# Design review: a nanobody against an XRE family transcriptional regulator

Target, a DNA-binding XRE family regulator from Betaproteobacteria: MDKNEQRLKMIGASIKRKREETGYTQKLVAEHLDITEKTYSEYERGKTQPPLLKLIAIAEFFECRLDELLVGISPAPDDQAQHIASLLHGLKRADRHHIVKIVEKIVLIAKGKIKVDT

Starting binder, a 118-residue nanobody numbered sequentially along its chain: EVQLVESGGRLVRTGGSLRLSCAASGSTFSIKRVGWFRQAPGKEREVVALIEMEDGRTWHADFVKGRFTISRDNAKNTVYLQMNSLKPEDTAVYYCAAAVPGRYGPYWGQGTQVTVSS

In silico complex, binder last:
Amino acid sequence: MDKNEQRLKMIGASIKRKREETGYTQKLVAEHLDITEKTYSEYERGKTQPPLLKLIAIAEFFECRLDELLVGISPAPDDQAQHIASLLHGLKRADRHHIVKIVEKIVLIAKGKIKVDT
Amino acid sequence: EVQLVESGGRLVRTGGSLRLSCAASGSTFSIKRVGWFRQAPGKEREVVALIEMEDGRTWHADFVKGRFTISRDNAKNTVYLQMNSLKPEDTAVYYCAAAVPGRYGPYWGQGTQVTVSS
């Protein structure tokens, strides 16, 4: 599966999850979007790329941010935080503590909150 | 926060009528959409009707079209479901739900029982 097929599957899964949380049917959502139920089903299954304005309309209908439909596609902070957490899981507590302190300093430097000592 | 209280459910004969009420309290100005759902014993909860609070647009499921009508009284912060030509298949607990921006999932009421006898 190429990278764009994976992206469409992940977008579709996020759309489906949002719909299931509301209890709405695919037919209801499709009617609100002025598209066929088949087309909407293809969006959820990652078979058809939603046009950008339809993706925005979907987010608006579910009262969510657009980036909540893009989970796992870009390096979102939540995805990166989960990755960091998994890397730390196998470490001893002392080593984990040291790494956390280093990350804190790097973040402060990146934000311009502190300067590196010369 | 939003609180919803359903009322009006009772026993009626086939062919009868009921009006259900969904009274909202709390931060009601933030409600974007209200829906009626129903759940019969051993079945999945299903959407019956929706109303958009900003423009009053409605949607009704095919199995209730021509029989049920969703409406609102903004002065009372209340949404109604007028149920006509009731059938035994309409027997269920009826819930209202309010969609609010930024909330994961809608606010739900506790439900009101509707029983339609032969």

The starting site comprised the target's Glu21, Gly23, Tyr24, Lys27, Leu28 and Glu31, together with Phe61 and Glu63. These helix and loop residues formed a hydrophobic patch flanked by charges, which the nanobody met with its framework and all three binding loops (CDRs). Every structure and binding outcome here was computed, not measured. All mutations were in the binder, and each mutant was compared with the parent sequence, the best design up to that point.

## 1. Positions 33 and 59

This mutant had asparagine in place of Arg33 (CDR1) and isoleucine in place of Trp59 (CDR2). Arg33 had hydrogen-bonded to target Tyr24 and the Phe61 backbone while resting against Phe61. Trp59 had covered target Leu28 and hydrogen-bonded to Glu31.

The predicted verdict was destabilizing for binding, and the parent sequence stayed. No reliable pose emerged. Both shorter side chains may have fallen out of reach of their partners, but their effects could not be separated.

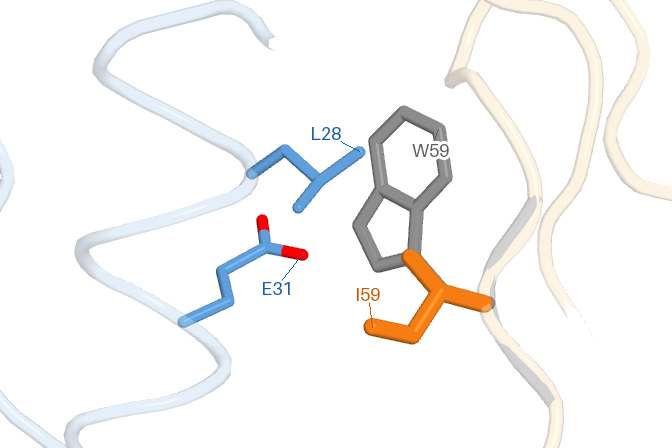
Isoleucine (orange) in place of Trp59 (gray), overlaid on the parent pose, with target Leu28 and Glu31 (blue). The close-ups each come from a single predicted structure, whose polar contacts are dashed; the text goes by what most predictions agree on, which may be fewer bonds.

## 2. Positions 33 and 102

Valine went in place of Arg33, the partner of target Tyr24 and Phe61, and lysine in place of Gly102 (CDR3), which had grazed target Glu63.

In a word, the prediction was worse, and neither mutation was kept. The complex could not be modelled with confidence. Valine cannot make arginine's side-chain hydrogen bonds, though the lysine may also have contributed.

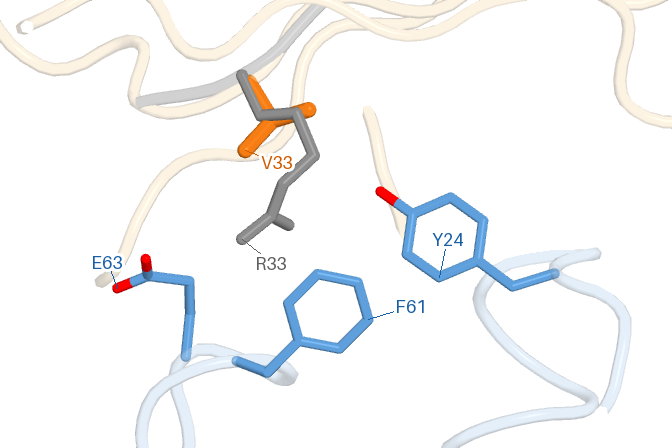
Valine in place of Arg33, overlaid on the parent pose, with target Tyr24, Phe61 and Glu63.

## 3. Positions 101 and 106

CDR3 received tyrosine in place of Pro101 and leucine in place of Pro106. The prolines had only brushed target Glu63 and Glu21, respectively.

Once these mutations were introduced, the predicted interaction strengthened, and the mutant became the parent sequence. Tyr101 had no consistent partner and Leu106 scarcely reached target Glu63, but the pose shifted. Binder Lys32 traded packing for a salt bridge with Glu63, binder Ala99 settled against the same glutamate, and binder Val47 gained a backbone hydrogen bond with target Gly23. Binder Arg33 lost its bond to the target Phe61 backbone, and binder Tyr104 its packing against target Glu21.

Removing the rigid prolines may have let the loop reseat, although neither mutation could be credited alone.

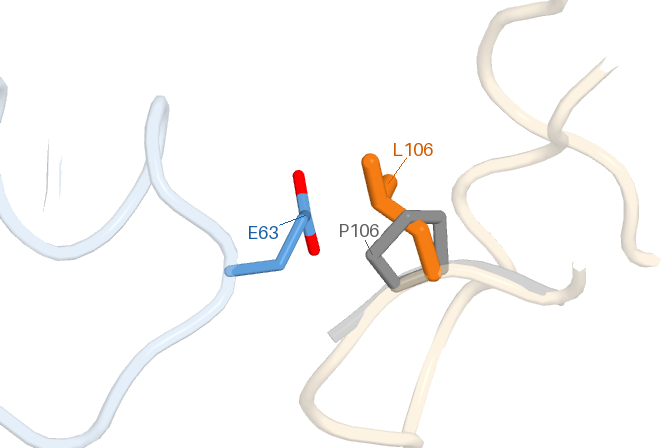
Leucine in place of Pro106 near target Glu63, with the old binder overlaid on the new pose.

## 4. Position 105

Serine went in place of Gly105 (CDR3), whose backbone had hydrogen-bonded to that of target Glu63.

Probably, going by the prediction, this left the nanobody binding far less tightly, and it was dropped. There was no dependable pose. Glycine allows backbone angles that other residues disfavor, and the loop may have needed them.

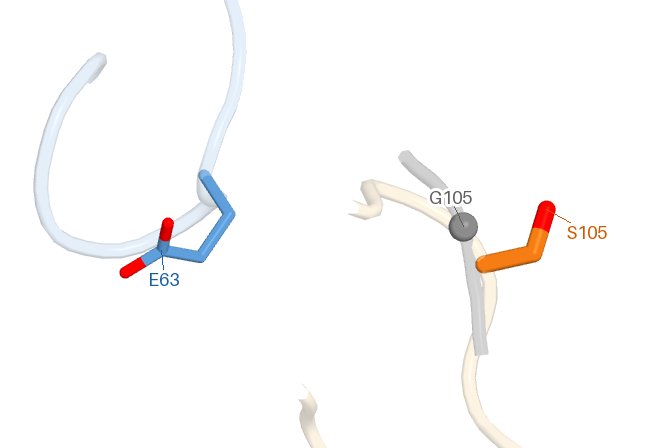
Serine in place of Gly105, with target Glu63.

## 5. Position 33

This mutant carried glycine in place of Arg33, which by now lay against target Phe61 and formed a salt bridge with Glu63.

It was expected to show far weaker binding than the parent sequence, which was retained. No clear binding mode remained. The single mutation suggested that this side chain mattered, presumably for its reach and positive charge.

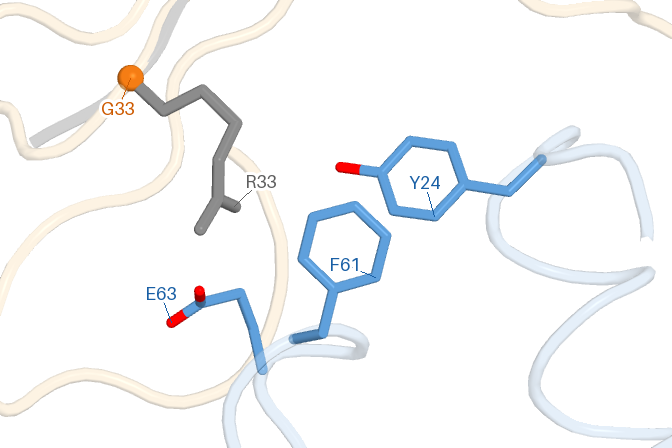
Glycine in place of Arg33, overlaid on the parent pose, with target Tyr24, Phe61 and Glu63.

## 6. Position 50

Tyrosine went in place of Leu50 (CDR2), which had nestled against target Tyr24 and Leu28.

The computed verdict was strongly destabilizing for binding, and the mutation was discarded. The binder's placement became uncertain. A large ring with a polar hydroxyl may not have fitted against this hydrophobic patch.

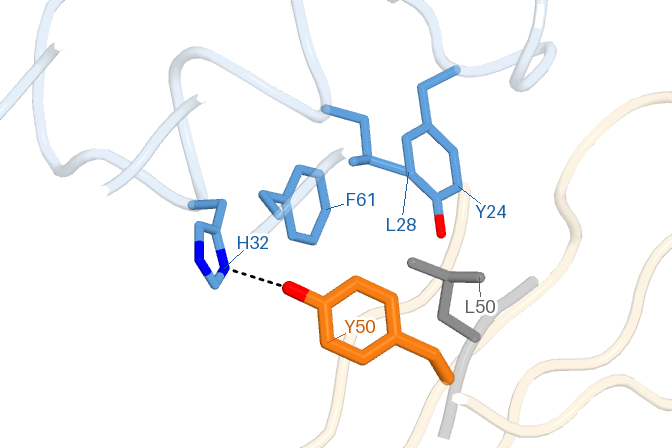
Tyrosine in place of Leu50, with target Tyr24, Leu28, His32 and Phe61.

## 7. Position 59

Alanine went in place of Trp59, whose indole had lain on target Leu28 and hydrogen-bonded to Glu31.

Summed up briefly, the prediction was far worse, so tryptophan stayed. No trustworthy pose resulted. Tryptophan offers both a broad nonpolar face and a hydrogen-bond donor, and a methyl group likely replaced neither.

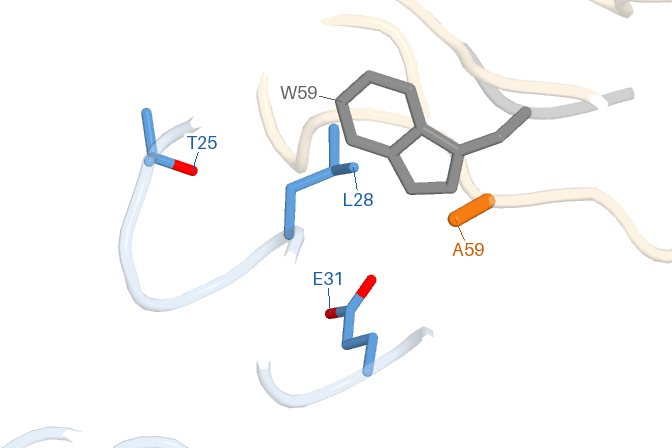
Alanine in place of Trp59, with target Thr25, Leu28 and Glu31.

## 8. Positions 32 and 33

CDR1 received tyrosine in place of Lys32 and leucine in place of Arg33. Both old residues had formed salt bridges with target Glu63, and Arg33 had also leaned on target Phe61.

With the pair introduced, the modelled interaction weakened sharply, and the parent sequence stood. The pose was unresolved. Removing both positive charges beside the glutamate was a plausible cause.

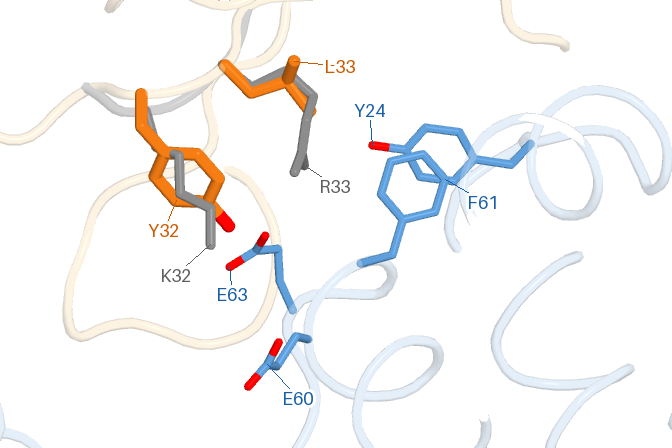
Tyrosine and leucine in place of Lys32 and Arg33, overlaid on the parent pose, with target Tyr24, Glu60, Phe61 and Glu63.

## 9. Positions 102 and 105

Methionine went in place of Gly102, now in faint contact with target Ser86, and aspartate in place of Gly105, the backbone partner of target Glu63.

These mutations probably left binding much looser, as modelled, and were not kept. No firm pose was found. Aspartate may have strained the loop or repelled Glu63, while methionine's share was unknown.

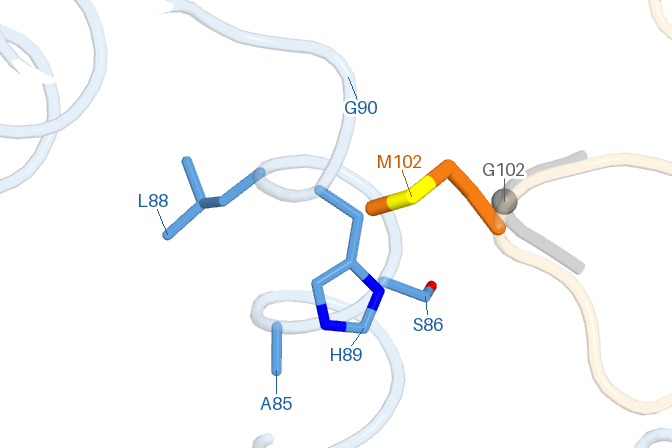
Methionine in place of Gly102, overlaid on the parent pose, with target Ala85, Ser86, Leu88, His89 and Gly90.

## 10. Positions 59 and 102

This mutant had aspartate in place of Trp59 and leucine in place of Gly102. The tryptophan had engaged target Leu28 and Glu31, while the glycine had skimmed target Ser86.

Much weaker binding was predicted than for the parent sequence, which remained. The docking was unreliable. Aspartate presumably left Leu28 uncovered and faced a like charge in Glu31, though the leucine could have added to the loss.

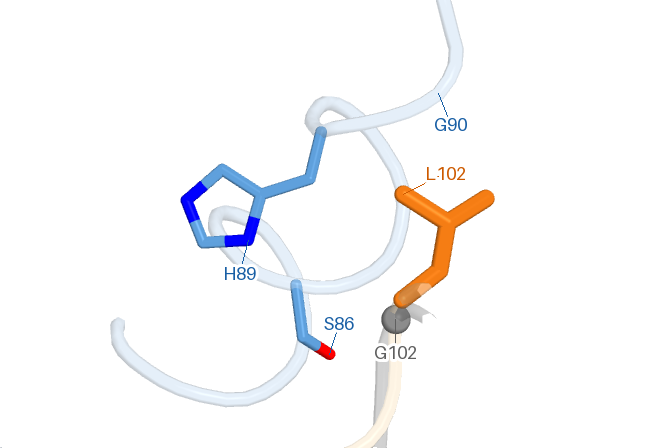
Leucine in place of Gly102, overlaid on the parent pose, with target Ser86, His89 and Gly90.

## 11. Positions 101 and 106

Alanine went in place of Tyr101, which had no persistent target contact, and serine in place of Leu106, which had just reached target Glu63.

The predicted verdict was severely destabilizing for binding, and both were rejected. No convincing pose emerged, and the sparse old contacts did not explain the loss. One or both larger residues may have supported the shape of CDR3, so lacking proline was apparently not enough.

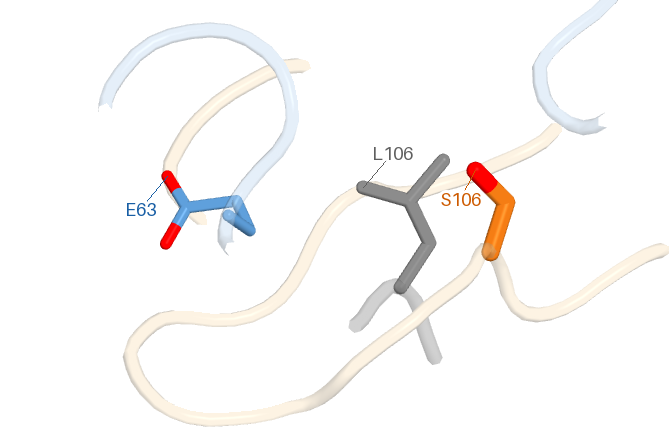
Serine in place of Leu106, with target Glu63.

## 12. Position 33

Lysine went in place of Arg33, which had rested on target Phe61 and paired with Glu63.

In a word, the prediction was neutral, and the parent sequence kept arginine. Lys33 preserved the salt bridge and hydrogen-bonded to the target Phe61 backbone. Another long, positively charged donor seemed able to fill the role.

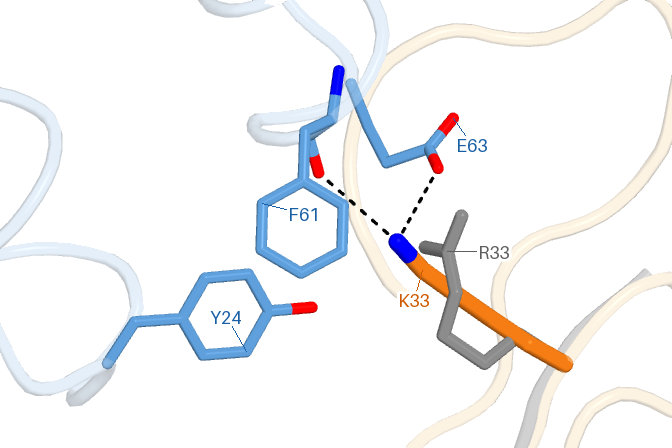
Lysine in place of Arg33 beside target Tyr24, Phe61 and Glu63, with the old binder overlaid on the new pose.

## 13. Positions 32 and 104

Leucine went in place of Lys32, a salt-bridge partner of target Glu63, and glycine in place of Tyr104 (CDR3), which had lain along target Glu63, Cys64 and Arg65.

Once both were introduced, the computed interaction weakened greatly, and neither was carried forward. The binder could not be placed reliably. The lost charge, the lost ring or both could have been responsible.

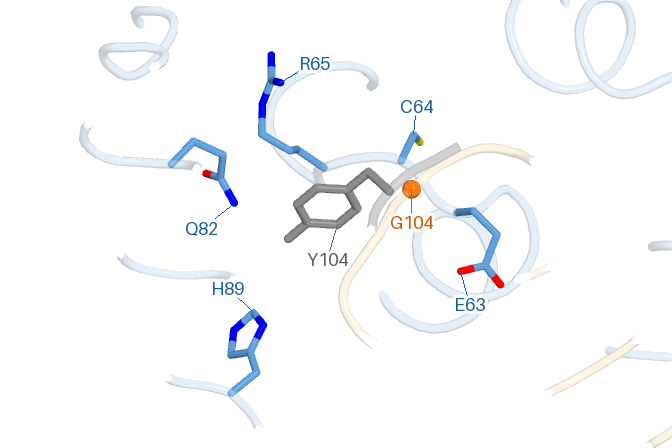
Glycine in place of Tyr104, overlaid on the parent pose, with target Glu63, Cys64, Arg65, Gln82 and His89.

## 14. Positions 32 and 33

This mutant had tyrosine in place of Lys32 and isoleucine in place of Arg33. Both originals had paired with target Glu63, and the arginine had also contacted target Phe61.

By the prediction, the mutant probably bound far less tightly, and it was set aside. Again no pose was credible. As with the tyrosine and leucine pair, hydrophobic bulk seemed a poor substitute for positive charge.

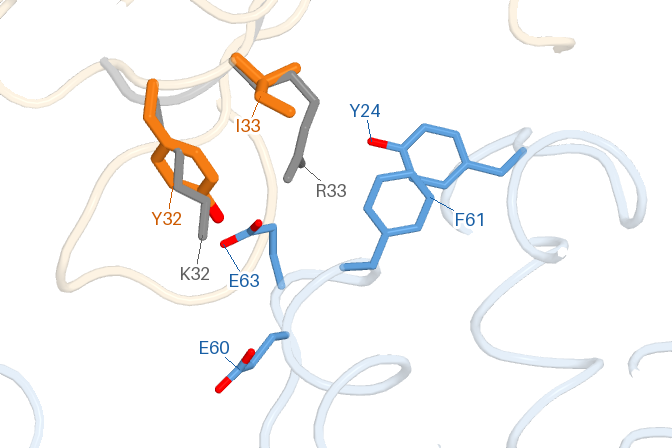
Tyrosine and isoleucine in place of Lys32 and Arg33, overlaid on the parent pose, with target Tyr24, Glu60, Phe61 and Glu63.

## 15. Position 50

Valine went in place of Leu50, which had sat against target Tyr24 and Leu28.

This mutant was expected to show stronger binding than the parent sequence, and replaced it. Val50 touched only Leu28, and the pose shifted. Binder Lys32 gained a hydrogen bond to the target Glu60 backbone and packing against Glu63. Binder Arg33 hydrogen-bonded to target Tyr24 but lost its salt bridge, while binder Val47 lost its bond to target Gly23 and its packing against Tyr24.

A smaller side chain may have let the surfaces seat more comfortably, consistent with the predicted loss for tyrosine.

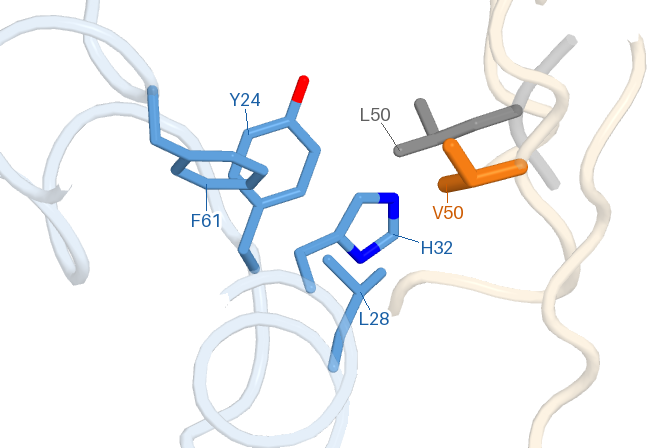
Valine in place of Leu50, with target Tyr24, Leu28, His32 and Phe61.

## 16. Position 104

Phenylalanine went in place of Tyr104. In the shifted pose, the tyrosine had packed among target Lys18, Glu21, Thr22, Phe62 and Cys64. It had hydrogen-bonded to Glu21 and the Lys18 backbone, and shared a backbone hydrogen bond with target Glu63.

The predicted verdict was stabilizing for binding, and this became the parent sequence. Phe104 kept the packing and the Glu63 bond, losing the hydroxyl's hydrogen bonds. Those may not have repaid the cost of removing the hydroxyl from water.

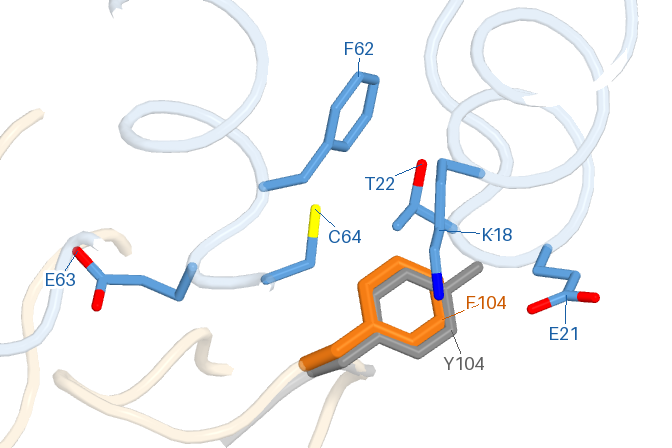
Phenylalanine in place of Tyr104 among target Lys18, Glu21, Thr22, Phe62, Glu63 and Cys64, with the old binder overlaid on the new pose.

## 17. Position 100

Arginine went in place of Val100 (CDR3), which had made only glancing contact with target Glu63.

In short, the prediction was far worse, and valine stayed. There was no secure pose, and so slight a contact did not explain the drop. A long, charged side chain may have disturbed the loop's own packing.

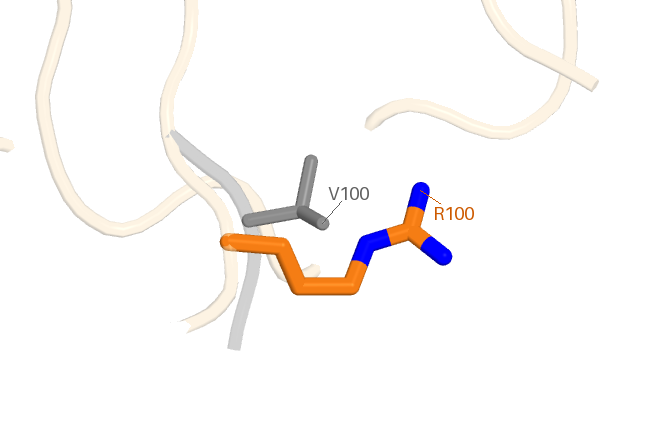
Arginine in place of Val100, overlaid on the parent pose, with no target residue near enough to draw.

## 18. Position 102

Histidine went in place of Gly102, whose backbone now hydrogen-bonded to target Glu63.

Once it was introduced, the predicted interaction weakened, and glycine was retained. His102 kept the same bond, so the contacts did not account for the result. The loop may have preferred glycine's flexibility.

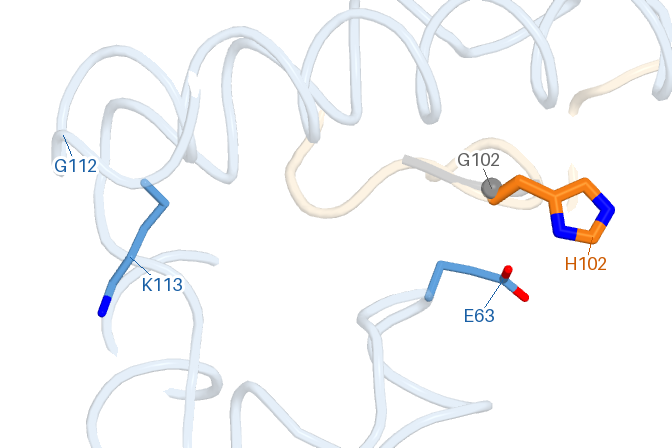
Histidine in place of Gly102, with target Glu63, Gly112 and Lys113.

## The best design and what the predictions favored

Mutant 16 was the best overall: EVQLVESGGRLVRTGGSLRLSCAASGSTFSIKRVGWFRQAPGKEREVVAVIEMEDGRTWHADFVKGRFTISRDNAKNTVYLQMNSLKPEDTAVYYCAAAVYGRFGLYWGQGTQVTVSS

It carried valine in place of Leu50, tyrosine in place of Pro101, phenylalanine in place of Tyr104 and leucine in place of Pro106. Its predicted binding was far better than the starting design's, and its interface was modelled with confidence.

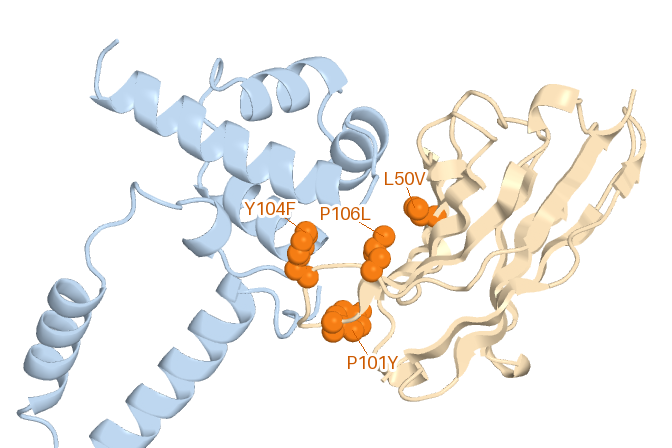
The whole final complex, with the target pale blue, the binder pale orange and the side chains that differ from the start as orange spheres.

Near target Phe61 and Glu63, the predictions favored long, positive side chains at binder positions 32 and 33. Arginine or lysine served at 33, while Lys32 was never changed alone. Over target Leu28 they favored a small aliphatic residue at 50 and tryptophan at 59, and among target Lys18, Thr22 and Phe62, a nonpolar aromatic ring at 104.

Several untested binder residues completed the interface. Phe37 and Val47 lay against target Tyr24, and Glu52 against target His32. Arg57 and Asp62 formed salt bridges with target Asp34 and Lys27, respectively.

CDR3 appeared to matter for its shape as well as its contacts, with the predictions favoring glycine at 102 and 105, valine at 100, and Tyr101 together with Leu106. They argued against stripping positive charge from CDR1, putting a bulky ring at 50, shrinking Trp59, or treating a loop residue as free to change because it hardly touched the target.